User: The target is a transferase from Micrococcales.

Target sequence: MARRRKKYVEIEEVPGKPLRYWPHELGGGLVAEGAVVDPRAYVHESAYVDPGARVAPGARVSSGAWVAEDAFVGEDAVVGTNCRVGAGARLGRGARLGMRVAIGKGAQVADFVSVDTDERVPSGAVLGAAMERSAA

Starting minibinder: QVNPEGVVRITFDTLQRYMARYKAAGGRMSEAERNALGRELIEPSDDERVQLALFDLLHRIAVRLLAAQ

The two are predicted to dock like this:
Amino acid sequence: MARRRKKYVEIEEVPGKPLRYWPHELGGGLVAEGAVVDPRAYVHESAYVDPGARVAPGARVSSGAWVAEDAFVGEDAVVGTNCRVGAGARLGRGARLGMRVAIGKGAQVADFVSVDTDERVPSGAVLGAAMERSAA
Amino acid sequence: QVNPEGVVRITFDTLQRYMARYKAAGGRMSEAERNALGRELIEPSDDERVQLALFDLLHRIAVRLLAAQ
């Protein structure tokens, strides 16, 4: 299929304010306008990334996963099958989510932390060693 | 030009119709039922991967909107 054209999806959740989603090169998943997904990040064709979200190099967003508004997926982090990364949530470098994990709004998962399948992380929760702050 | 050939649009009306059908089904639909409803409400895509992702996206948005009511 050498002649496939990229197509976008337009969704009007609010009357008069449509949002466009574009297929990501690596994996084919839907990336909203206003999201920033690194070309070397993988986004599975059945996953999608909402406006304002950021997905860093080497990260993987697996089948059925949803990265919500303004969420951050760190370098080499893995968002497992059917996971939800809540609005404004942050996954650290190398963090790994199992299947069907729900990361609450604004929650933070530290670098290299694993979250087991079926876990639900409460909104605003901080798991593991928090991301570096200017505490020194 | 927002809707060139092959562009899929999910309008607010489409979402309202999906929500009404999902609510009428008691908030329970199998994957097959959701896909059938998606095919009823969304223009066909020549890319099966995109079409399935659209059905899933339509569903997830509809459920989120229902939860906000």

All structures and binding effects here are model predictions, with nothing measured in an assay.

Binder loop residue Val7 rests against target Tyr8. What does Val7Asn do?

Reply: It is expected to enhance affinity, and this design becomes the template. Asn7 keeps the contact and adds a hydrogen bond to target Tyr8's backbone, which may explain the gain. The pose also shifts, and binder Arg64 loses its salt bridge to target Glu69.

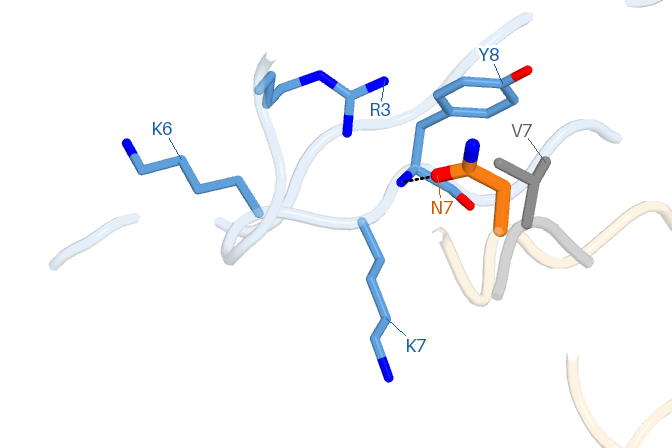
Val7Asn near target Lys7 and Tyr8, with the old side chain gray, the new one orange and target residues blue. Only one of the repeated predictions is pictured each time, with dashes for its possible hydrogen bonds; the text counts only contacts that most of the models share.

User: Ala53, in the binder's third helix, touches target Glu45. What about Ala53Gln?

Reply: It is predicted to be harmless, without benefit, so the template stays. Gln53 adds contact with target Leu30 and a hydrogen bond to target Glu45's backbone, perhaps offset by the cost of ordering a flexible side chain.

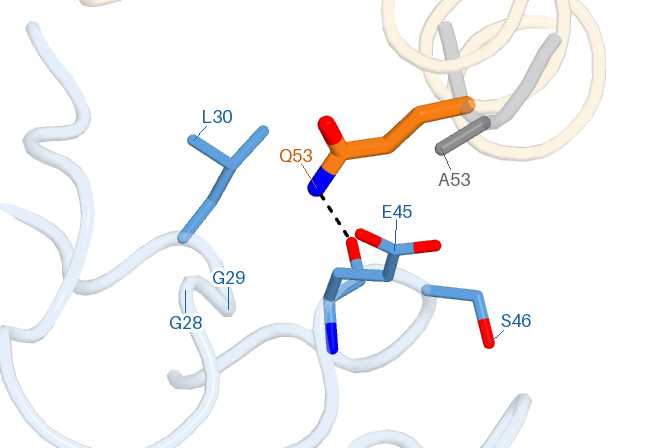
Ala53Gln beside target Leu30 and Glu45.

User: And Ala53Tyr/Arg64Tyr? Besides Ala53's contact, binder Arg64 pairs with target Glu13 and lies against Trp66.

Reply: This is a poorer predicted binder. Tyr53 only grazes the target, while Tyr64 meets target Trp66 and Arg84 without the salt bridge. The pose shifts and several other packing contacts disappear; either replacement could be responsible.

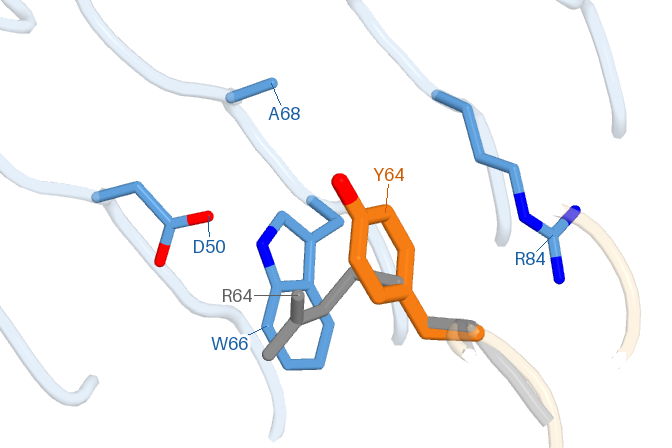
Arg64Tyr near target Trp66 and Arg84, with the old binder overlaid on the new pose.

User: In the third helix, binder Leu54 touches target Val9, and Ile61 touches target Ile11 and Glu13. How does Leu54Ala/Ile61Val fare?

Reply: It is far superior by the score and becomes the template. Both smaller residues keep those partners. Binder Glu5 and Val50 now reach target Lys7, and Ala53 reaches target Leu30, though binder Phe12 loses a backbone hydrogen bond. Less bulk may let the helix settle better, but neither replacement is isolated.

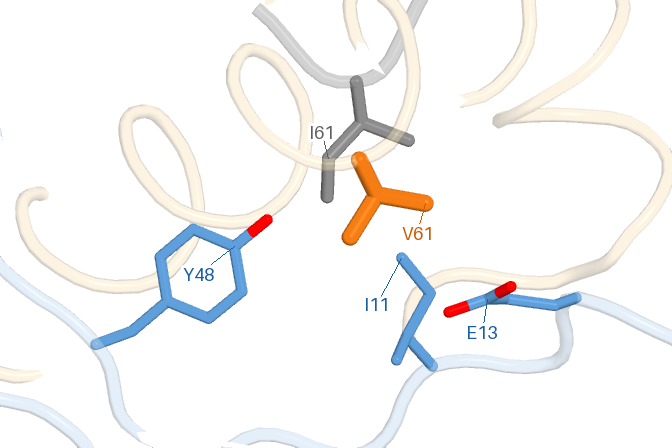
Ile61Val beside target Ile11, Glu13 and Tyr48.

User: Binder Leu57 sits among target Val9, Ile11, Tyr21, Leu30 and Tyr48. What follows from Leu57Trp?

Reply: It is expected to reduce affinity greatly. Trp57 retains only target Tyr21 and Leu30, and binder Arg60 loses its hydrogen bond to target Gly64. The rigid ring probably fits this hydrophobic patch poorly.

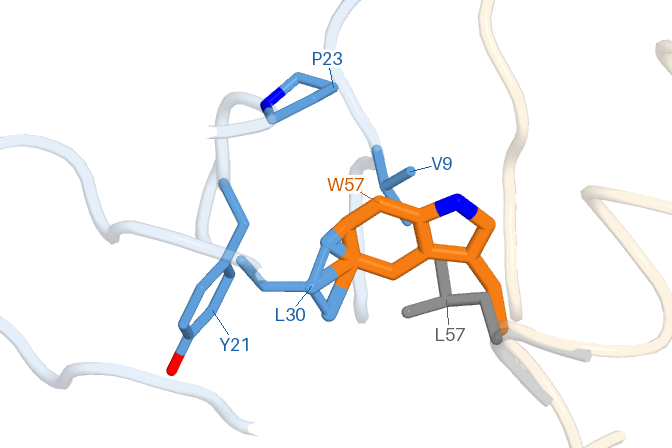
Leu57Trp near target Tyr21 and Leu30, with the old binder superimposed on the new pose.

User: Leu15, in the binder's first helix, contacts target Glu13. What about Leu15Phe?

Reply: It is predicted to be harmful. Phe15 keeps that contact and adds target Ile11, so the contacts don't explain the decline.

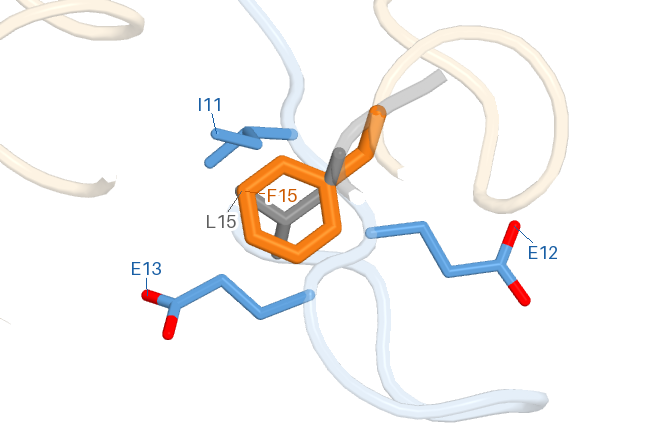
Leu15Phe beside target Ile11 and Glu13.

User: Binder loop residue Glu5 hydrogen-bonds through its backbone to target Lys7. And Glu5Asp?

Reply: Predicted affinity is about unchanged, and the template stays. Asp5 keeps both the charge and the bond, which presumably depends little on side-chain length.

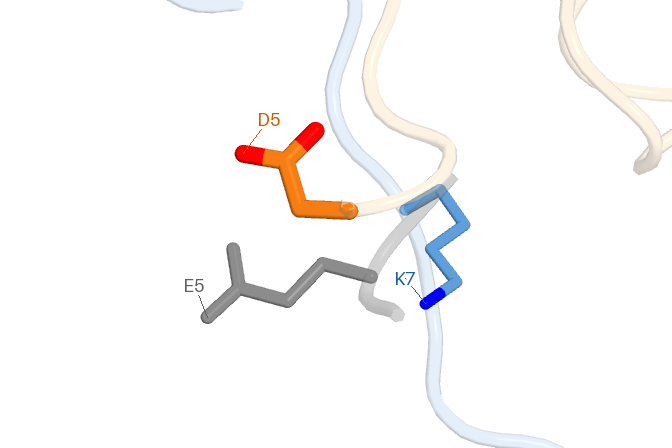
Glu5Asp next to target Lys7.

User: Val8, in the binder's strand, pairs backbones with target Tyr8 and Glu10. What does Val8Tyr do?

Reply: It gives a much poorer predicted binder. The tyrosine touches target Val9, but pairing with target Tyr8 disappears, as does binder Glu5's bond to target Lys7. The ring may pry open this end of the paired strands.

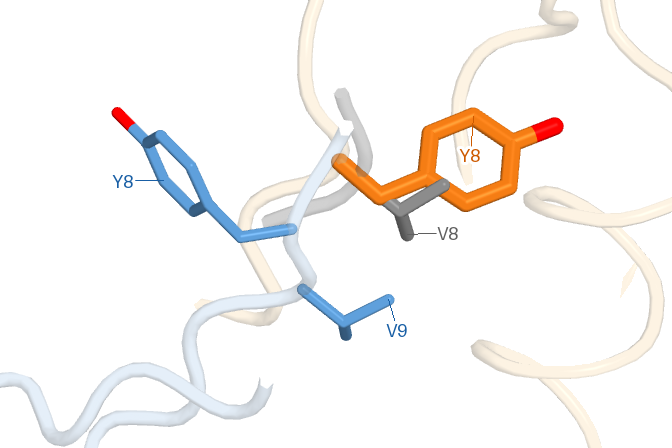
Val8Tyr beside target Tyr8 and Val9.

User: Val8Met/Leu65Pro changes that valine along with binder Leu65, which brushes target Glu13. How does it compare?

Reply: It is inferior by the score. Met8 preserves the pairing and touches target Val9, while Pro65 has no lasting target contact. Proline may disturb the third helix, and methionine favors strands less than valine does, but their effects aren't separated.

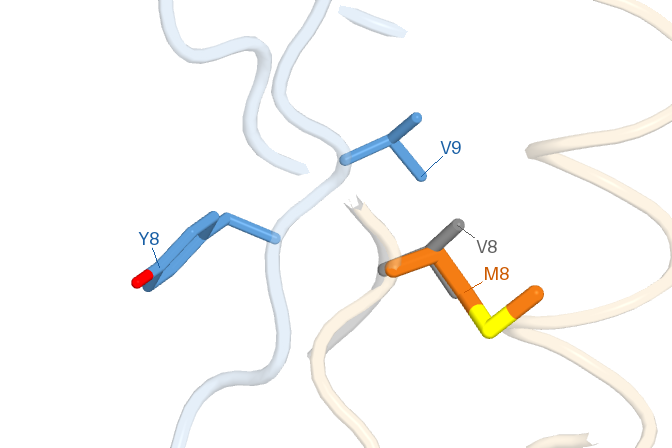
Val8Met beside target Tyr8 and Val9.

User: Binder Phe12 hydrogen-bonds through its backbone to target Glu12 and touches target Glu12, Glu13 and Pro15. What about Phe12Leu/Leu57Lys, which also alters the leucine in the hydrophobic patch?

Reply: It is predicted to be very harmful. Leu12 loses the hydrogen bond and target Glu13, and Lys57 loses target Val9 and Tyr48. Burying a charge is a plausible cost, though both replacements may contribute.

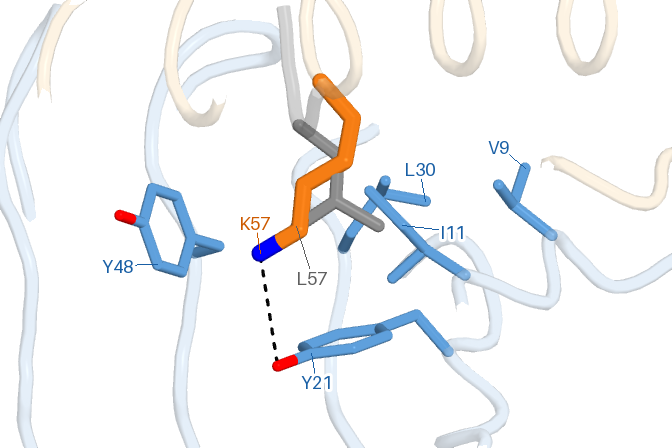
Leu57Lys among target Val9, Ile11, Tyr21, Leu30 and Tyr48.

User: Binder Gly6 skims target Lys7, and binder Arg9 lies near the similarly charged target Arg20. And Gly6Trp/Arg9Asn?

Reply: This design is far inferior by the score. Trp6 leans on target Lys7, Asn9 hardly reaches the target, and binder Glu5 loses its backbone bond. Losing glycine's flexibility or weakening the strand could outweigh any relief from repulsion.

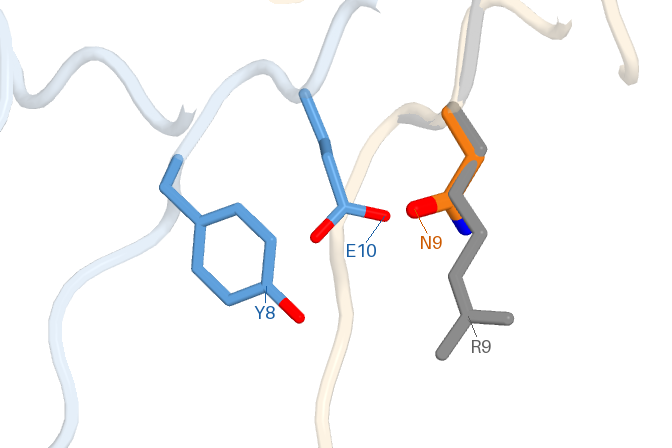
Arg9Asn near target Tyr8 and Glu10.

User: What happens with Glu5Ser/Phe12Ala, where the old residues contact target Lys7 and the stretch around target Glu12, respectively?

Reply: It is about level by the score, so the template stays. Ser5 keeps its backbone bond. Ala12 loses target Glu13 but still touches Glu12 and Pro15, and an added backbone bond to target Glu12 may compensate for the missing ring.

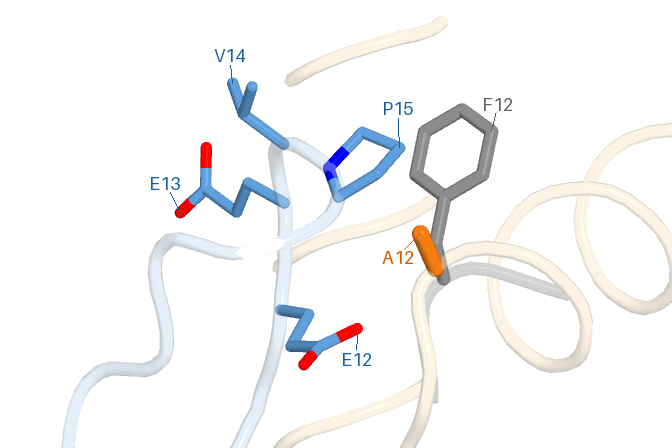
Phe12Ala beside target Glu12, Glu13 and Pro15.

User: Binder Val50 touches target Lys7, and Ala53 touches target Leu30. What does Val50Leu/Ala53Gln give?

Reply: A better predicted binder, which becomes the template. Leu50 spans target Lys7, Tyr8, Val9 and Pro23, while Gln53 hydrogen-bonds to the backbones of target Gly28 and Glu45. Binder Phe12 gains target Val14, and binder Glu5 loses its bond. Ala53Gln alone is neutral on an earlier template, so leucine's reach may matter, alone or with the glutamine.

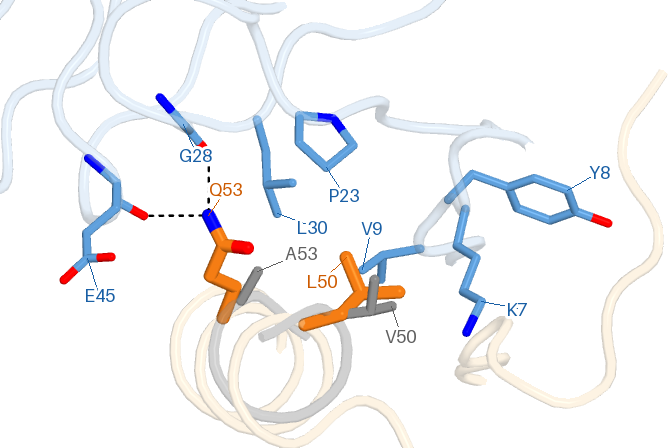
Val50Leu/Ala53Gln with target Lys7, Val9, Pro23, Gly28 and Glu45.

User: Binder Leu57 now contacts target Val9, Ile11, Tyr21 and Tyr48. Binder Arg60 touches target Tyr48 and bonds to Gly64's backbone. What about Leu57Tyr/Arg60Gly?

Reply: It is expected to reduce affinity. Tyr57 gains target Leu30 but loses Val9 and Ile11, and Gly60 gives up the hydrogen bond. Either loss could matter, and glycine may also loosen the helix.

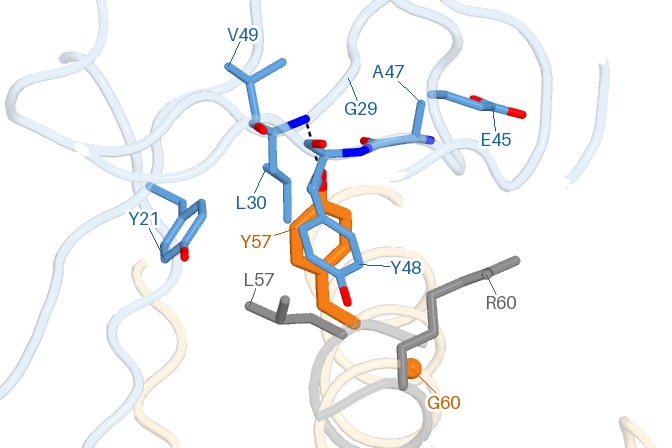
Leu57Tyr/Arg60Gly near target Tyr21, Leu30 and Tyr48.

User: And Gln53Trp/Arg64Glu, at the residues bonding to target Gly28 and Glu45 and pairing with target Glu13?

Reply: It is predicted to be severely harmful. Trp53 lies against target Pro23, Gly28 and Leu30, keeping only the bond to Glu45. Glu64 pairs with target Arg84 instead of Glu13. These new contacts apparently cannot replace the old ones.

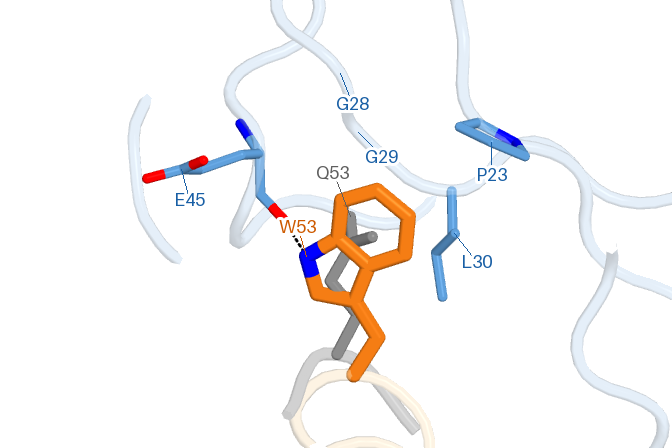
Gln53Trp beside target Pro23, Gly28, Leu30 and Glu45.

User: Pro4Gln/Gln53Arg changes that glutamine and a binder loop proline that grazes target Lys7. How does it fare?

Reply: It is inferior by the score. Gln4 has no persistent contact, and Arg53 touches target Leu30 without either hydrogen bond. Binder Asp46 also loses its salt bridge to target Lys7. The missing polar contacts are a likely cause.

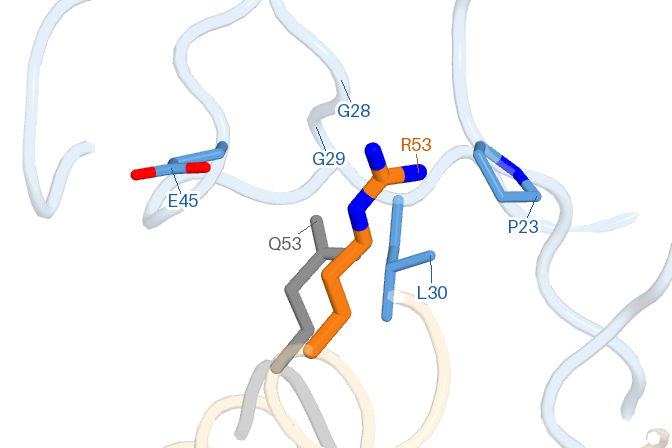
Gln53Arg near target Gly28, Leu30 and Glu45.

User: What about Gln53Ser/Leu57Val, at the same hydrogen-bonding site and the hydrophobic patch?

Reply: This is a poorer predicted binder. Val57 keeps leucine's partners, but Ser53 seems too short for glutamine's bonds, and binder Arg60 loses target Tyr48 and Gly64. Neither replacement can be singled out.

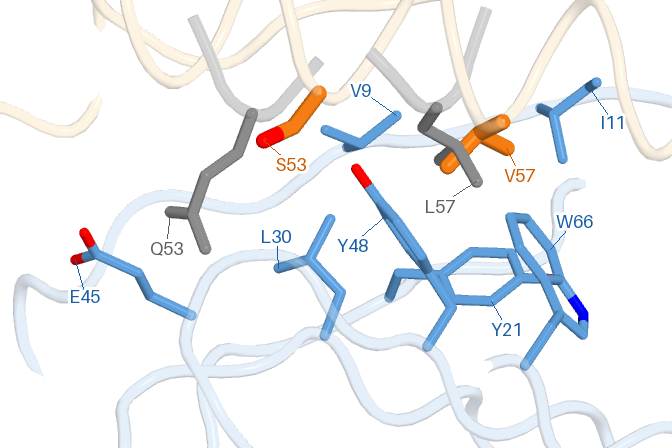
Gln53Ser/Leu57Val among target Val9, Ile11, Leu30 and Tyr48.

User: Binder strand residue Ile10 pairs backbones with target Glu10 and Glu12 and touches Ile11. What does Ile10Asn do?

Reply: It is expected to reduce affinity. Asn10 keeps all those contacts, so they offer no explanation. Lower hydrophobicity or weaker strand preference might be responsible.

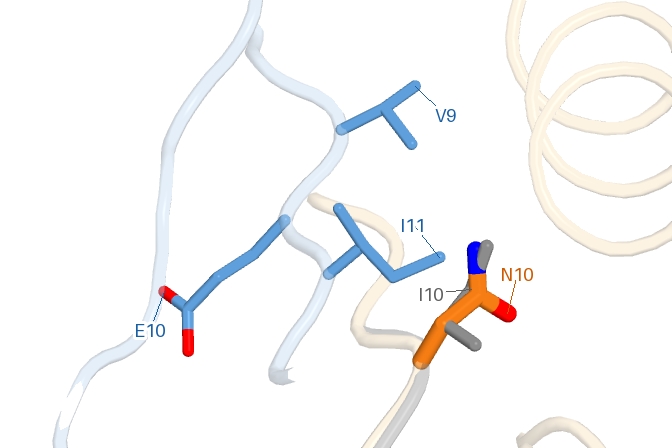
Ile10Asn beside target Val9, Glu10 and Ile11.

User: Binder Phe12 covers target Glu12 through Pro15, and Leu50 covers target Lys7 through Val9 plus Pro23. And Phe12Ile/Leu50Val?

Reply: It is predicted to be harmful. Ile12 loses target Val14 and Pro15, and Val50 retains only target Lys7. Reduced packing at either site could explain it.

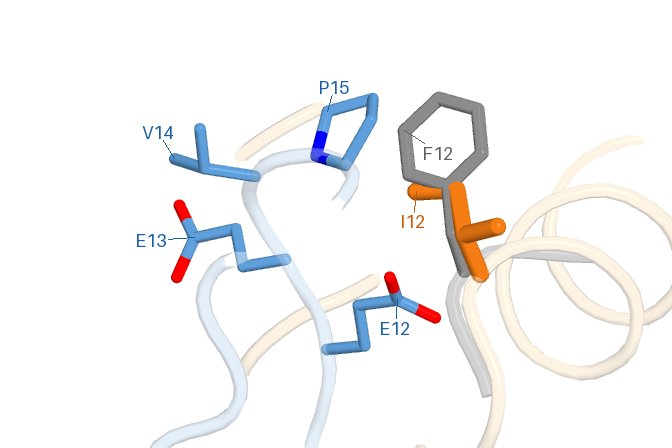
Phe12Ile alongside target Glu12, Glu13, Val14 and Pro15.

User: Which design ranks highest, and what does this target want?

Reply: The best carries Val7Asn/Val50Leu/Ala53Gln/Leu54Ala/Ile61Val and is a far better predicted binder than the start.

Its sequence: QVNPEGNVRITFDTLQRYMARYKAAGGRMSEAERNALGRELIEPSDDERLQLQAFDLLHRVAVRLLAAQ

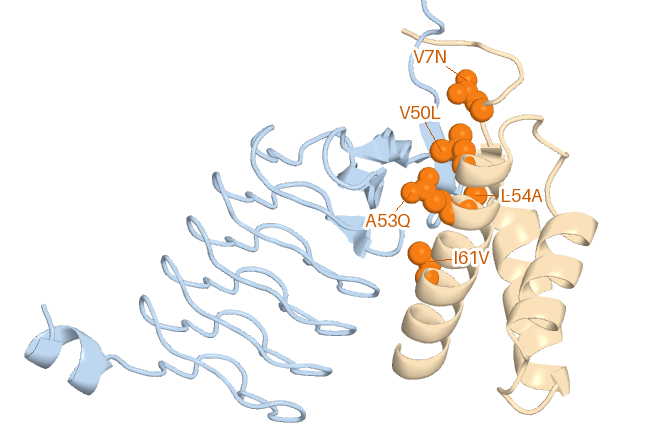
The whole final complex, with the target pale blue, the binder pale orange and side chains that differ from the start as orange spheres.

The predictions favor a binder strand whose backbone pairs with target Tyr8, Glu10 and Glu12. It uses the branched hydrophobic residues Val8 and Ile10, with neighboring Asn7 adding a hydrogen bond.

On the binder's third helix, they favor leucines at 50 and 57, with smaller Ala54 and Val61, over the surface around target Val9 and Ile11. Long polar side chains line the edges: Gln53 reaches the backbones of target Gly28 and Glu45, and Arg60 that of target Gly64. Binder Arg9, Asp46, Arg49 and Arg64 form salt bridges with target Glu10, Lys7, Glu45 and Glu13, respectively.

Binder position 5 appears tolerant, and alanine at 12 is accepted alongside Ser5. The predictions disfavor tryptophan at binder position 57, tyrosine at 8, phenylalanine at 15 and asparagine at 10. Paired replacements also suggest, less certainly, avoiding a charge at 57, proline or glycine in the third helix, and the loss of its polar contacts.